The target is the BAH domain of human arginine-glutamic acid dipeptide repeats protein.

Target sequence: VVYRPGDCVYIESRRPNTPYFICSIQDFKLVHNSQACCRSPTPALCDPPACSLPVASQPPQHLSEAGRGPVGSKRDHLLMNVKWYYRQSEVPDSVYQHLVQDRHNENDSGRELVITDPVIKNRELFISDYVDTYHAAALRGKCNISHFSDIFAAREFKARVDSFFYILGYNPETRRLNSTQ

Starting nanobody, numbered sequentially rather than by an antibody scheme: EVQLVESGGGVVQPGGSLRLSCAASGFTFSEYSMSWVRQAPGKGPEWVSSISDLGLTTLYADSVKGRFTISRDNSKNTLYLQMNSLRPEDTALYYCAKEFHFKSGEYDYSSQGTLVTVSS

Computed backbone of the complex, before any changes:
């Protein structure tokens, strides 16, 4: 599989029995002599985050899986900038409960706004504008993400394999849902 | 300043129980998911359990499911881990950790750890 900027992709979550993370690839960067960088003040508990080091002159425009071995990582020096799409389970309870209540209240006014099919409900994501840096070795395949302007339009969503959708964004810094219009 | 201070570790016989506590300060506890992580001697960190900000979702590693219970009391800014039916392989240094606001499964702060030893 070849990965390119603009692709929507799955990312390893490091927790058994949890779904992959989902993001879009913004670009790639190659870093020589990368050390694991960690947002945690306790480095033993973090994923190896990206950090800036002196690098080769040009990052690749796409990544081939041909360099992915079963043991060890030839990609521990290849990083990517990503924009996260959050699953419902990654949005705080307090934020998501509010959304659910708002949709329920609008449904009681005679409009059908509640997604009741669990298969469809699990395919809703929340786009973010925040760019993170992640290790390219964590890539686990591609997916497709559709945008719908509102929950009525989202009724047209087809739950095909590896297909997701978003209506709203989520800002993890402010902990607020926002319109994508 | 973010602080996480755990307590309740000790030595216990196989089949015994312990309850770990983690007191949080320096951040709005009720806004964040929290986790327990353990590290056995000579091994890397192993995720044990997580709980969402309001406690509506709990997750457990397969190795502890059915034996351990994570809980939180947001009015006391305290996270708990009830450990029952302890086994020698549960011996480890146990940390509580605050999940990073921007990404699940990453931690921006952790405690120093409390040692749990399970031996006859």
């Amino acid at each position: 599989v070849v990965y390119r900027p603009g692709d929507c992709v799955y990312i390893e979550s490091r927790r058994p029995n949890t779904p992959y993370f989902i993001c879009s690839i913004q670009d790639f960067k190659l870093v020589h002599n990368s050390q694991a960088c960690c947002r945690s003040p306790t480095p033993a508990l973090c994923d190896p985050p990206a950090c800036s080091l002196p690098v080769a002159s040009q990052p690749p425009q796409h990544l081939s899986e041909a360099g992915r071995g079963p043991v060890g990582s030839k990609r521990d020096h290849l990083l990517m900038n990503v924009k996260w799409y959050y699953r419902q389970s990654e949005v705080p309870d307090s934020v998501y409960q509010h959304l659910v209540q708002d949709r329920h209240n609008e449904n009681d006014s005679g409009r059908e706004l509640v997604i009741t099919d669990p298969v469809i409900k699990n395919r809703e994501l929340f786009i973010s504008d925040y760019v993170d840096t992640y290790h390219a070795a964590a890539l686990r395949g591609k997916c497709n993400i559709s945008h719908f302007s509102d929950i009525f339009a989202a009724r047209e969503f087809k739950a095909r394999v590896d297909s997701f959708f978003y209506i709203l964004g989520y800002n993890p810094e402010t902990r607020r849902l926002n319109s994508t219009q | 300043e973010v602080q996480l201070v755990e307590s309740g570790g000790g030595v216990v016989q196989p089949g015994g129980s312990l309850r770990l506590s983690c007191a949080a300060s320096g951040f709005t506890f009720s806004e964040y998911s929290m986790s327990w992580v353990r590290q056995a001697p000579g091994k890397g960190p192993e995720w044990v359990s997580s709980i969402s900000d309001l406690g509506l979702t709990t997750l457990y590693a397969d190795s502890v499911k059915g034996r351990f219970t994570i809980s939180r009391d947001n009015s006391k800014n305290t996270l708990y881990l009830q450990m029952n039916s302890l086994r020698p392989e549960d011996t480890a240094l146990y940390y509580c950790a605050k999940e990073f606001h921007f990404k699940s499964g990453e931690y921006d702060y952790s405690s120093q750890g409390t040692l749990v030893t399970v031996s006859s």

All structures and effects on binding described here are computed, not measured.

## Design 1: E106Q

E106Q neutralizes Glu106 in the binder's CDR3, which lies near another acid, the target's Asp132. Predicted affinity is essentially unchanged, so the starting sequence remains the best design so far. Gln106 only grazes target Arg39, Asp132 and Tyr134, and the like charges were probably costing little.

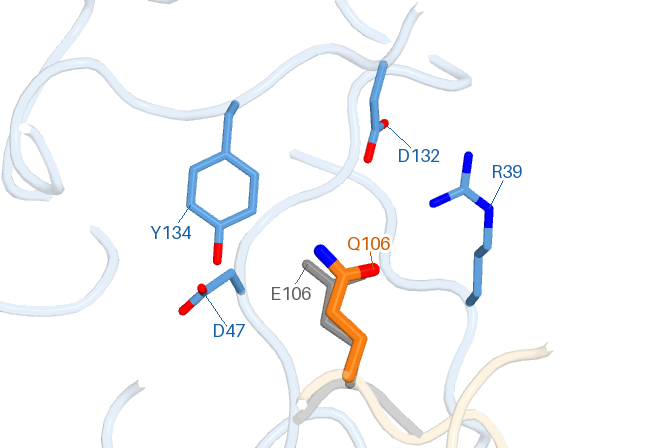
E106Q near Arg39, Asp132 and Tyr134, with the old side chain gray, the new one orange and target residues blue. Throughout, dashed lines are the polar contacts of just the one model drawn; a bond that most other predictions lack is treated as absent in the text.

## Design 2: E31S

In CDR1, Glu31 rests against target Arg175, making a salt bridge and a backbone hydrogen bond. E31S is predicted to impair binding and is dropped. Ser31 hardly reaches the arginine. The binder's Tyr32 picks up a hydrogen bond and packing there, but apparently cannot replace the glutamate.

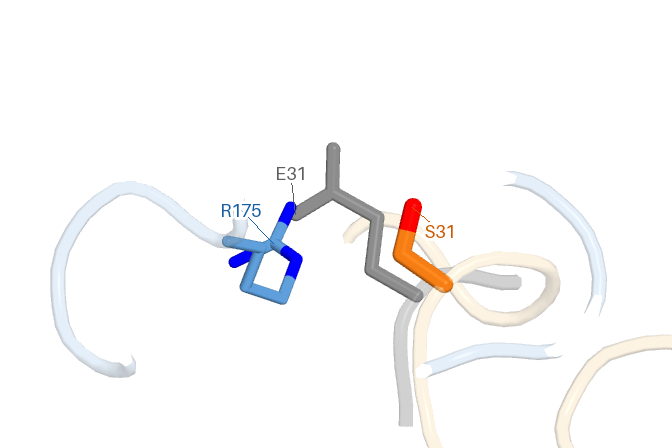
E31S beside target Arg175.

## Design 3: D53S

D53S shortens Asp53 in CDR2, which lies against target Pro92 and the like-charged Asp93, and hydrogen-bonds to Ser94 and the Asp93 backbone. Predicted affinity decreases, and the aspartate stays. Ser53 keeps only the bond to the Asp93 backbone, and the binder shifts, losing hydrogen bonds to target Arg15 and Tyr86. These losses may outweigh any relief of repulsion.

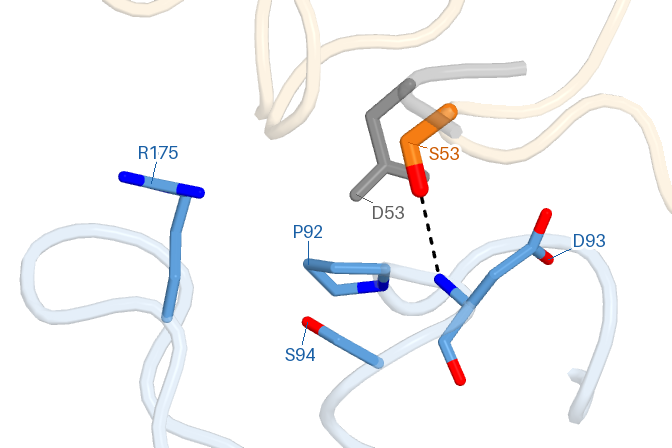
D53S with target Pro92, Asp93 and Ser94.

## Design 4: L56R

Further along CDR2, Leu56 contacts target Asp93 and Gln97, its backbone hydrogen-bonded to Asp93. With L56R the nanobody is less likely to bind, by the model, so leucine is retained. Arg56 preserves the Asp93 contacts but forms no salt bridge and leaves Gln97. The new charge seems to earn nothing, even beside an acid.

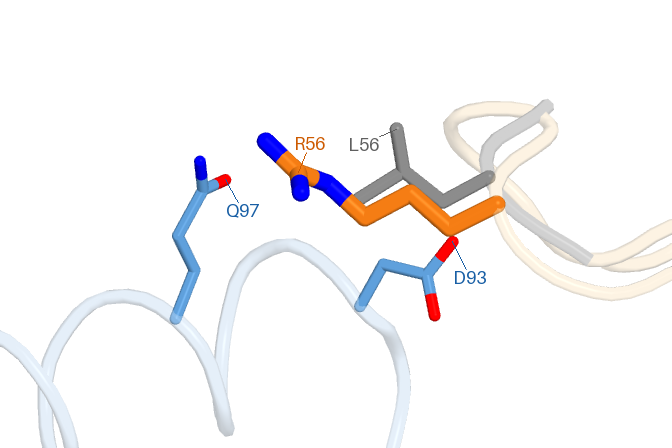
L56R with target Asp93 and Gln97.

## Design 5: E106D

E106D keeps the binder's negative charge near target Asp132 but shortens its reach. The edit is predicted to leave binding about the same and is not adopted. Asp106 hydrogen-bonds to target Ser64 and forms a salt bridge with Arg68, while staying close to Asp132. The new polar contacts may only repay the cost of displacing water.

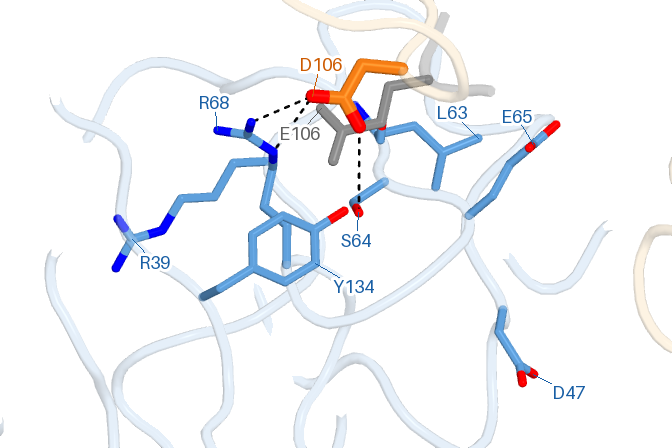
E106D among target Arg39, Ser64, Arg68 and Tyr134.

## Design 6: L56I

L56I moves the branch point of the binder leucine that touches target Asp93 and Gln97. Predicted affinity holds steady, and Leu56 stays. Ile56 still leans on Asp93, without the backbone hydrogen bond or the Gln97 contact. Gains elsewhere, including a bond from the binder's Gly105 backbone to target Arg14, may compensate.

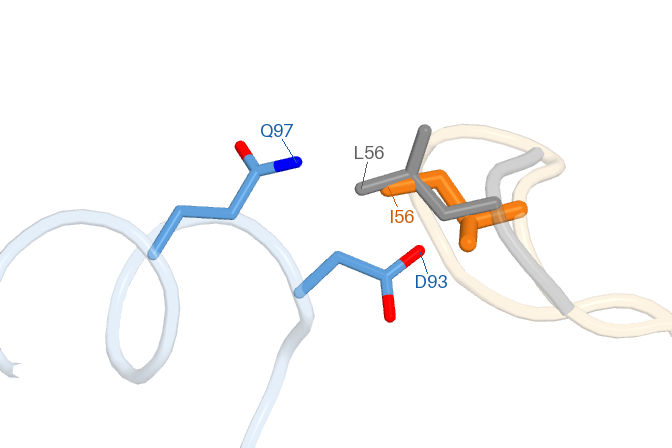
L56I beside target Asp93 and Gln97.

## Design 7: D108S

Asp108, late in CDR3, only brushes target Pro41. D108S is predicted to destabilize the complex and is discarded. Ser108 has no lasting target contact, and the binder moves, breaking the links from its Ser50 and Glu99 to target Arg15. The aspartate may matter indirectly, by supporting the loop's shape.

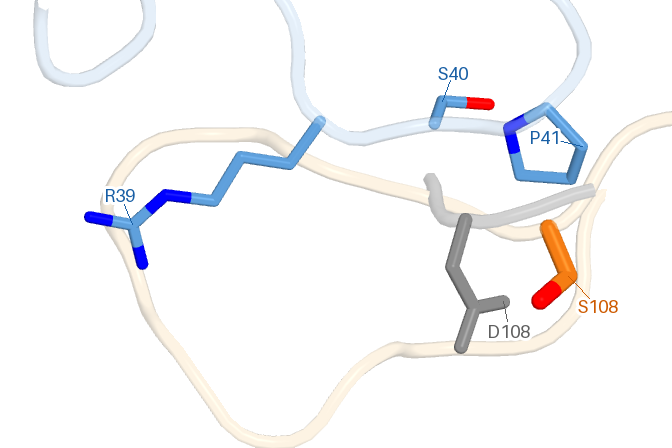
D108S near target Arg39, Ser40 and Pro41.

## Design 8: Y107Q

Y107Q replaces a CDR3 tyrosine that hydrogen-bonds to target Arg15 and lies against Leu45. By the model, this design is less likely to bind, and it is set aside. Gln107 holds neither contact, and the binder resettles with its His101 against target Tyr86, Pro92 and Arg175. Glutamine presumably cannot match a ring that combines a hydrophobic face with a distant hydroxyl.

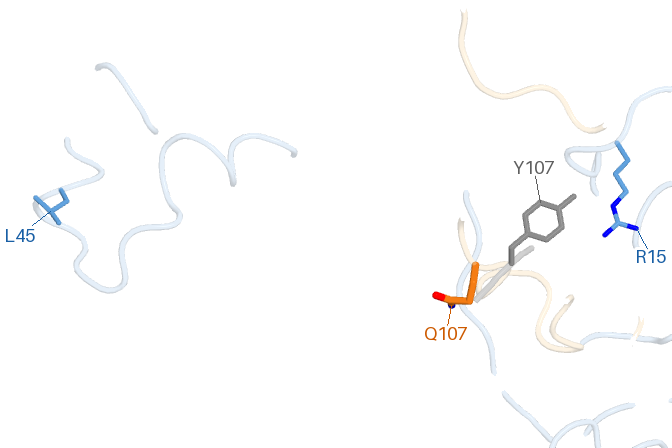
Y107Q with target Arg15 and Leu45.

## Design 9: S35L

Just after CDR1, Ser35 hydrogen-bonds to target Arg15. S35L is predicted to impair binding, so serine remains. Leu35 makes only glancing contact with the arginine, and as the binder shifts, its Ser50 loses its bond to Arg15 too. A bulky hydrocarbon probably suits this polar site poorly.

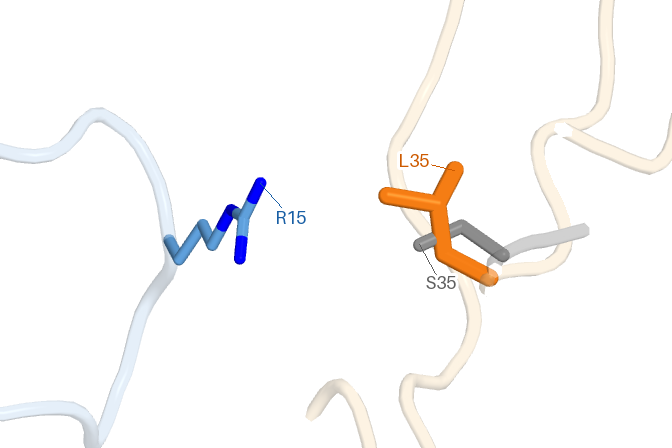
S35L beside target Arg15.

## Design 10: F102L

Phe102 in CDR3 sits against target Tyr130, Pro172 and Glu173, with a backbone hydrogen bond to Tyr86. With F102L, predicted affinity increases slightly, making this the best design so far. Leu102 retains only the Tyr130 contact. The ring appears dispensable, though the contacts do not explain the gain.

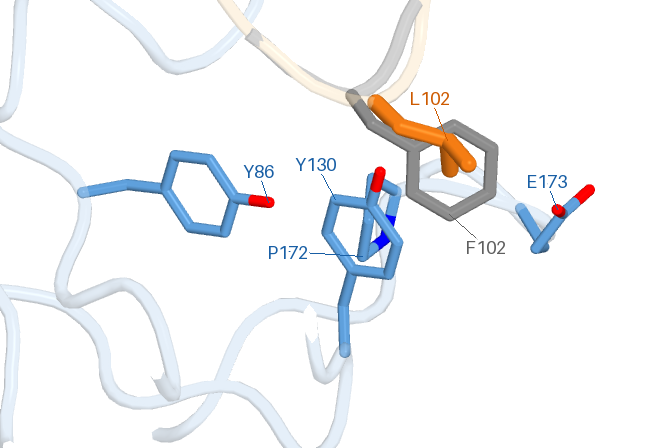
F102L among target Tyr86, Tyr130, Pro172 and Glu173.

## Design 11: L54I

On the F102L background, L54I alters a CDR2 leucine that touches target Asp93 and Ser94 and bonds to Asp93 through its backbone. The edit is predicted to destabilize the complex and is dropped. Ile54 keeps the packing but loses the hydrogen bond, and the binder shifts, its Asp53 no longer nestling against target Pro92 and Asp93. Branching next to the backbone may distort this turn.

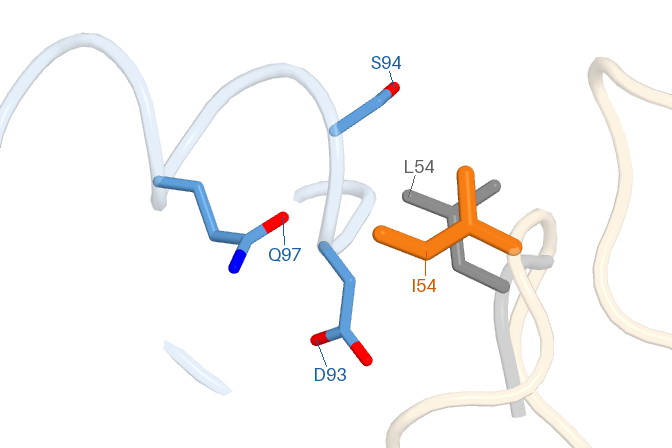
L54I with target Asp93, Ser94 and Gln97.

## Design 12: E106D

E106D returns with Leu102 in place, where the binder's Glu106 merely skims target Arg39. Predicted affinity decreases, so glutamate stays. Asp106 hydrogen-bonds to target Ser40 in a shifted complex, but the contacts offer no clear cause. An edit that was neutral earlier need not stay neutral once the loop changes.

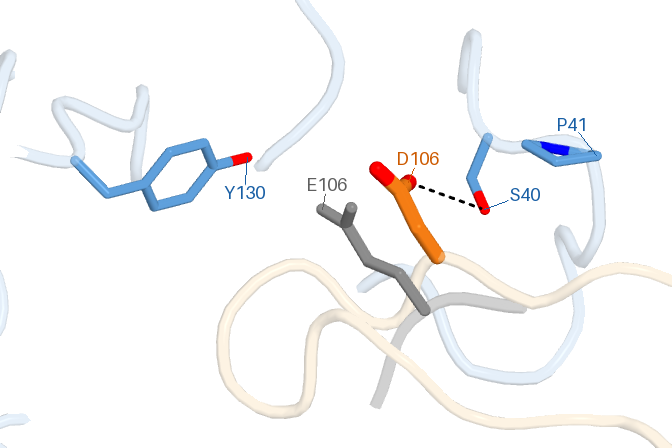
E106D near target Ser40, Pro41 and Tyr130, with the old binder laid onto the new pose.

## Design 13: D53P

D53P puts proline into CDR2, where Asp53 contacts target Pro92 and Asp93 and bonds to the latter's backbone. This design is far less likely to bind, by the model, and is discarded. The binder cannot be placed reliably, so no new contacts can be trusted. Proline's rigid ring and missing amide hydrogen may disrupt the turn.

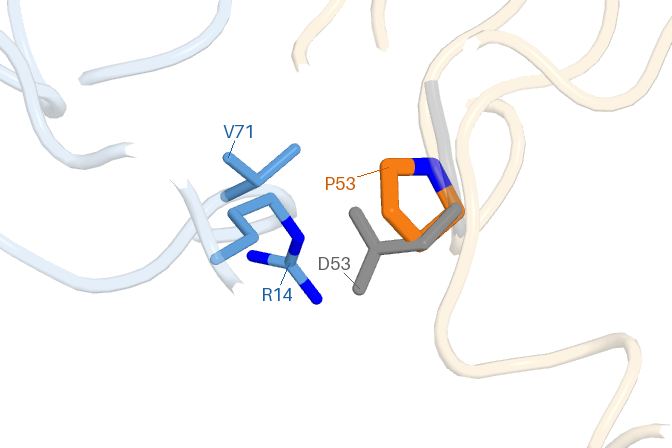
D53P with target Arg14 and Val71, the old binder superimposed on the new pose.

## Design 14: E106R

E106R reverses the charge of the binder glutamate that grazes target Arg39. Predicted affinity stays about level, and the edit is not kept. In a shifted complex, Arg106 lies against target Arg39 and Tyr134, pairs with Asp132 and hydrogen-bonds to the Thr133 backbone. Immobilizing a long side chain may offset these gains.

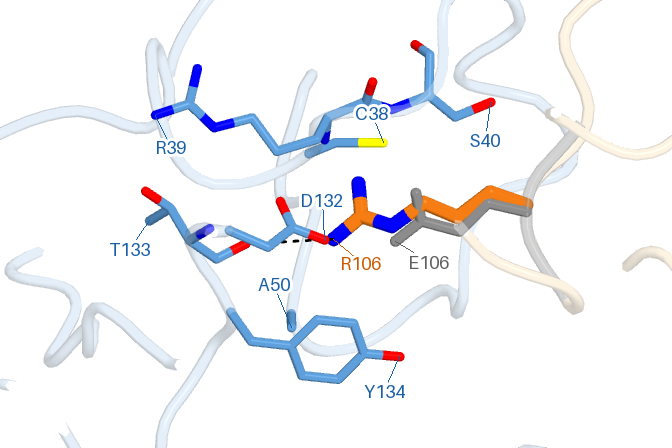
E106R among target Arg39, Asp132, Thr133 and Tyr134.

## Design 15: E31Q

E31Q removes the charge but keeps the size of binder Glu31, which here touches target Arg175 and makes a backbone hydrogen bond to it. The edit is predicted to impair binding and is dropped. Gln31 keeps only the hydrogen bond, and the binder moves, breaking the salt bridge from its Lys103 to target Glu90. Together with E31S, this suggests a preference for the acid, even without a steady salt bridge.

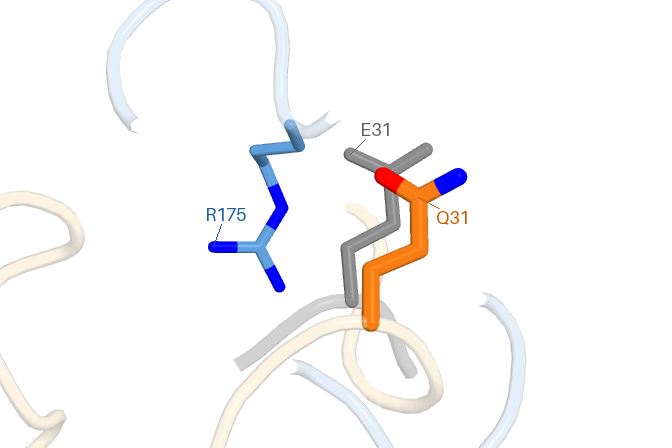
E31Q beside target Arg175.

## Design 16: D53S

D53S is now tried alongside Leu102, again replacing the aspartate that rests on target Pro92 and Asp93. Predicted affinity decreases, leaving F102L alone as the best design so far. As before, Ser53 keeps the bond to the Asp93 backbone but loses the packing, and the binder shifts. Simply removing the charge appears insufficient.

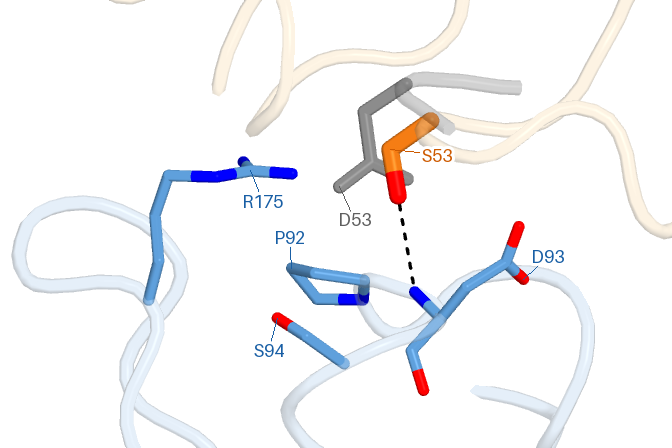
D53S near target Pro92, Asp93, Ser94 and Arg175.

## Design 17: D53K

D53K places a positive charge where the binder's Asp53 meets target Pro92 and Asp93. It is predicted to destabilize the complex severely and is discarded. No dependable binding arrangement emerges. Despite its complementary charge, lysine may be too long for this spot.

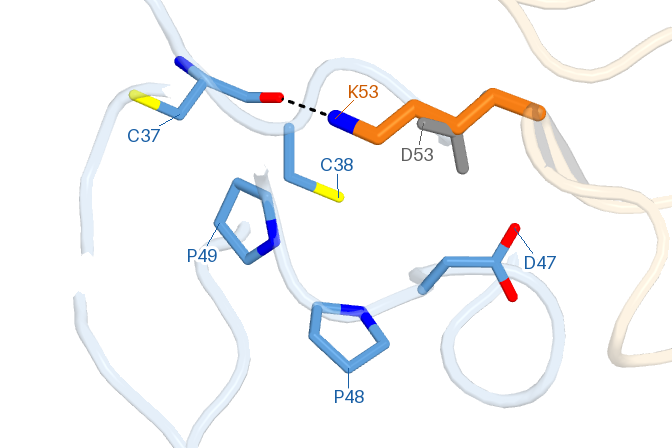
D53K with target Cys37, Cys38 and Asp47, the old binder overlaid on the new pose.

## Design 18: S104K

S104K lengthens Ser104 in CDR3, which has no lasting contact with the target. The edit is predicted to improve binding, and F102L+S104K becomes the best design so far. Lys104 lies along target Phe21, Trp84 and Tyr86, hydrogen-bonds to the Tyr85 backbone and forms a salt bridge with Glu90.

As the binder shifts, its Lys103 hands over target Phe21, Trp84 and Glu90 and pairs with Asp132 instead. The gain probably comes from engaging both acids, with the Lys104 methylenes covering the aromatic patch and its charged tip reaching polar partners.

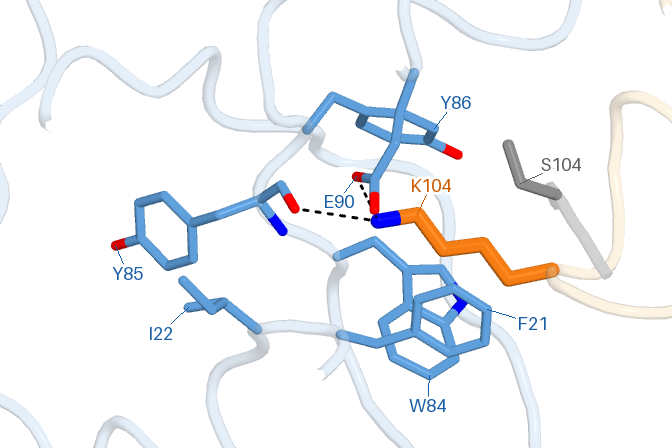
S104K among target Phe21, Trp84, Tyr85, Tyr86 and Glu90.

## Design 19: D53G

D53G removes the side chain of binder Asp53, which still touches target Pro92 and the like-charged Asp93 and bonds to the latter's backbone. Predicted affinity increases slightly, and the edit is kept. Gly53 scarcely contacts Asp93. The binder's Thr57 now meets target Ser89, and its Glu31 trades a salt bridge with target Arg175 for a hydrogen bond to Ser94. Glycine may relieve repulsion while allowing a turn that serine, proline and lysine disfavor, although those were tried without Lys104.

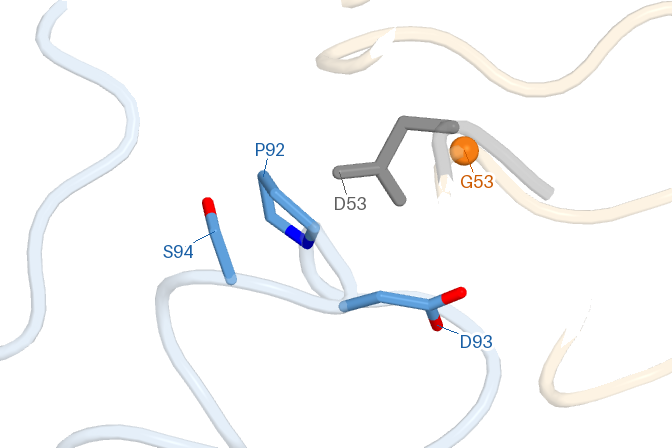
D53G with target Pro92, Asp93 and Ser94.

## The final design

The best design overall carries D53G+F102L+S104K. By the model, it is far more likely to bind than the starting nanobody, and its interface is confidently predicted.

Final sequence: EVQLVESGGGVVQPGGSLRLSCAASGFTFSEYSMSWVRQAPGKGPEWVSSISGLGLTTLYADSVKGRFTISRDNSKNTLYLQMNSLRPEDTALYYCAKEFHLKKGEYDYSSQGTLVTVSS

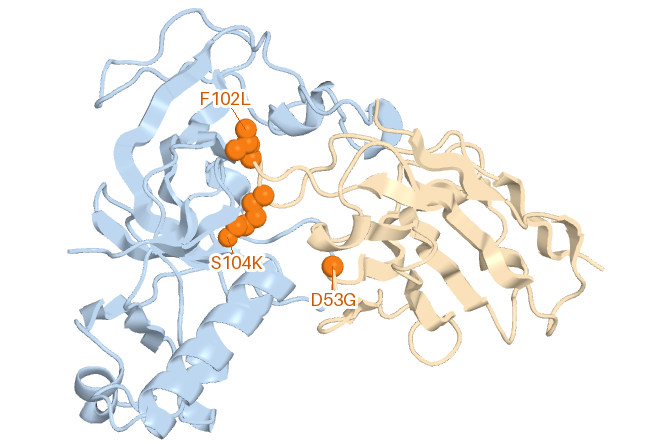
The final complex, with the target pale blue, the binder pale orange and the side chains that differ from the start as orange spheres.

## What this target wants from a binder

The predictions favor a long, positive side chain at binder position 104, spanning the target's Phe21, Trp84 and Tyr86 to reach Glu90, with binder Lys103 free to meet target Asp132. At binder position 102, leucine is slightly preferred to phenylalanine, and in the final complex it touches target Tyr130, Pro172 and Glu173.

Target Asp93 is held by the binder's Ser52 and the backbone of residues 54 to 56, so CDR2 shape seems to matter more than opposite charge. The model favors glycine at 53, with aspartate close behind, leucine at 54, and leucine or isoleucine at 56. It disfavors serine and especially proline or lysine at 53, isoleucine at 54 and arginine at 56.

Elsewhere, the predictions favor keeping the binder's acidic Glu31 near target Arg175, and its small, polar Ser35 and aromatic Tyr107 near target Arg15. Binder Asp108 is preferred to serine despite its scant contact. The framework's Pro45 and Tyr95 cover target Leu45 but were never varied. No edit at binder position 106 raises predicted affinity, even when it adds a salt bridge.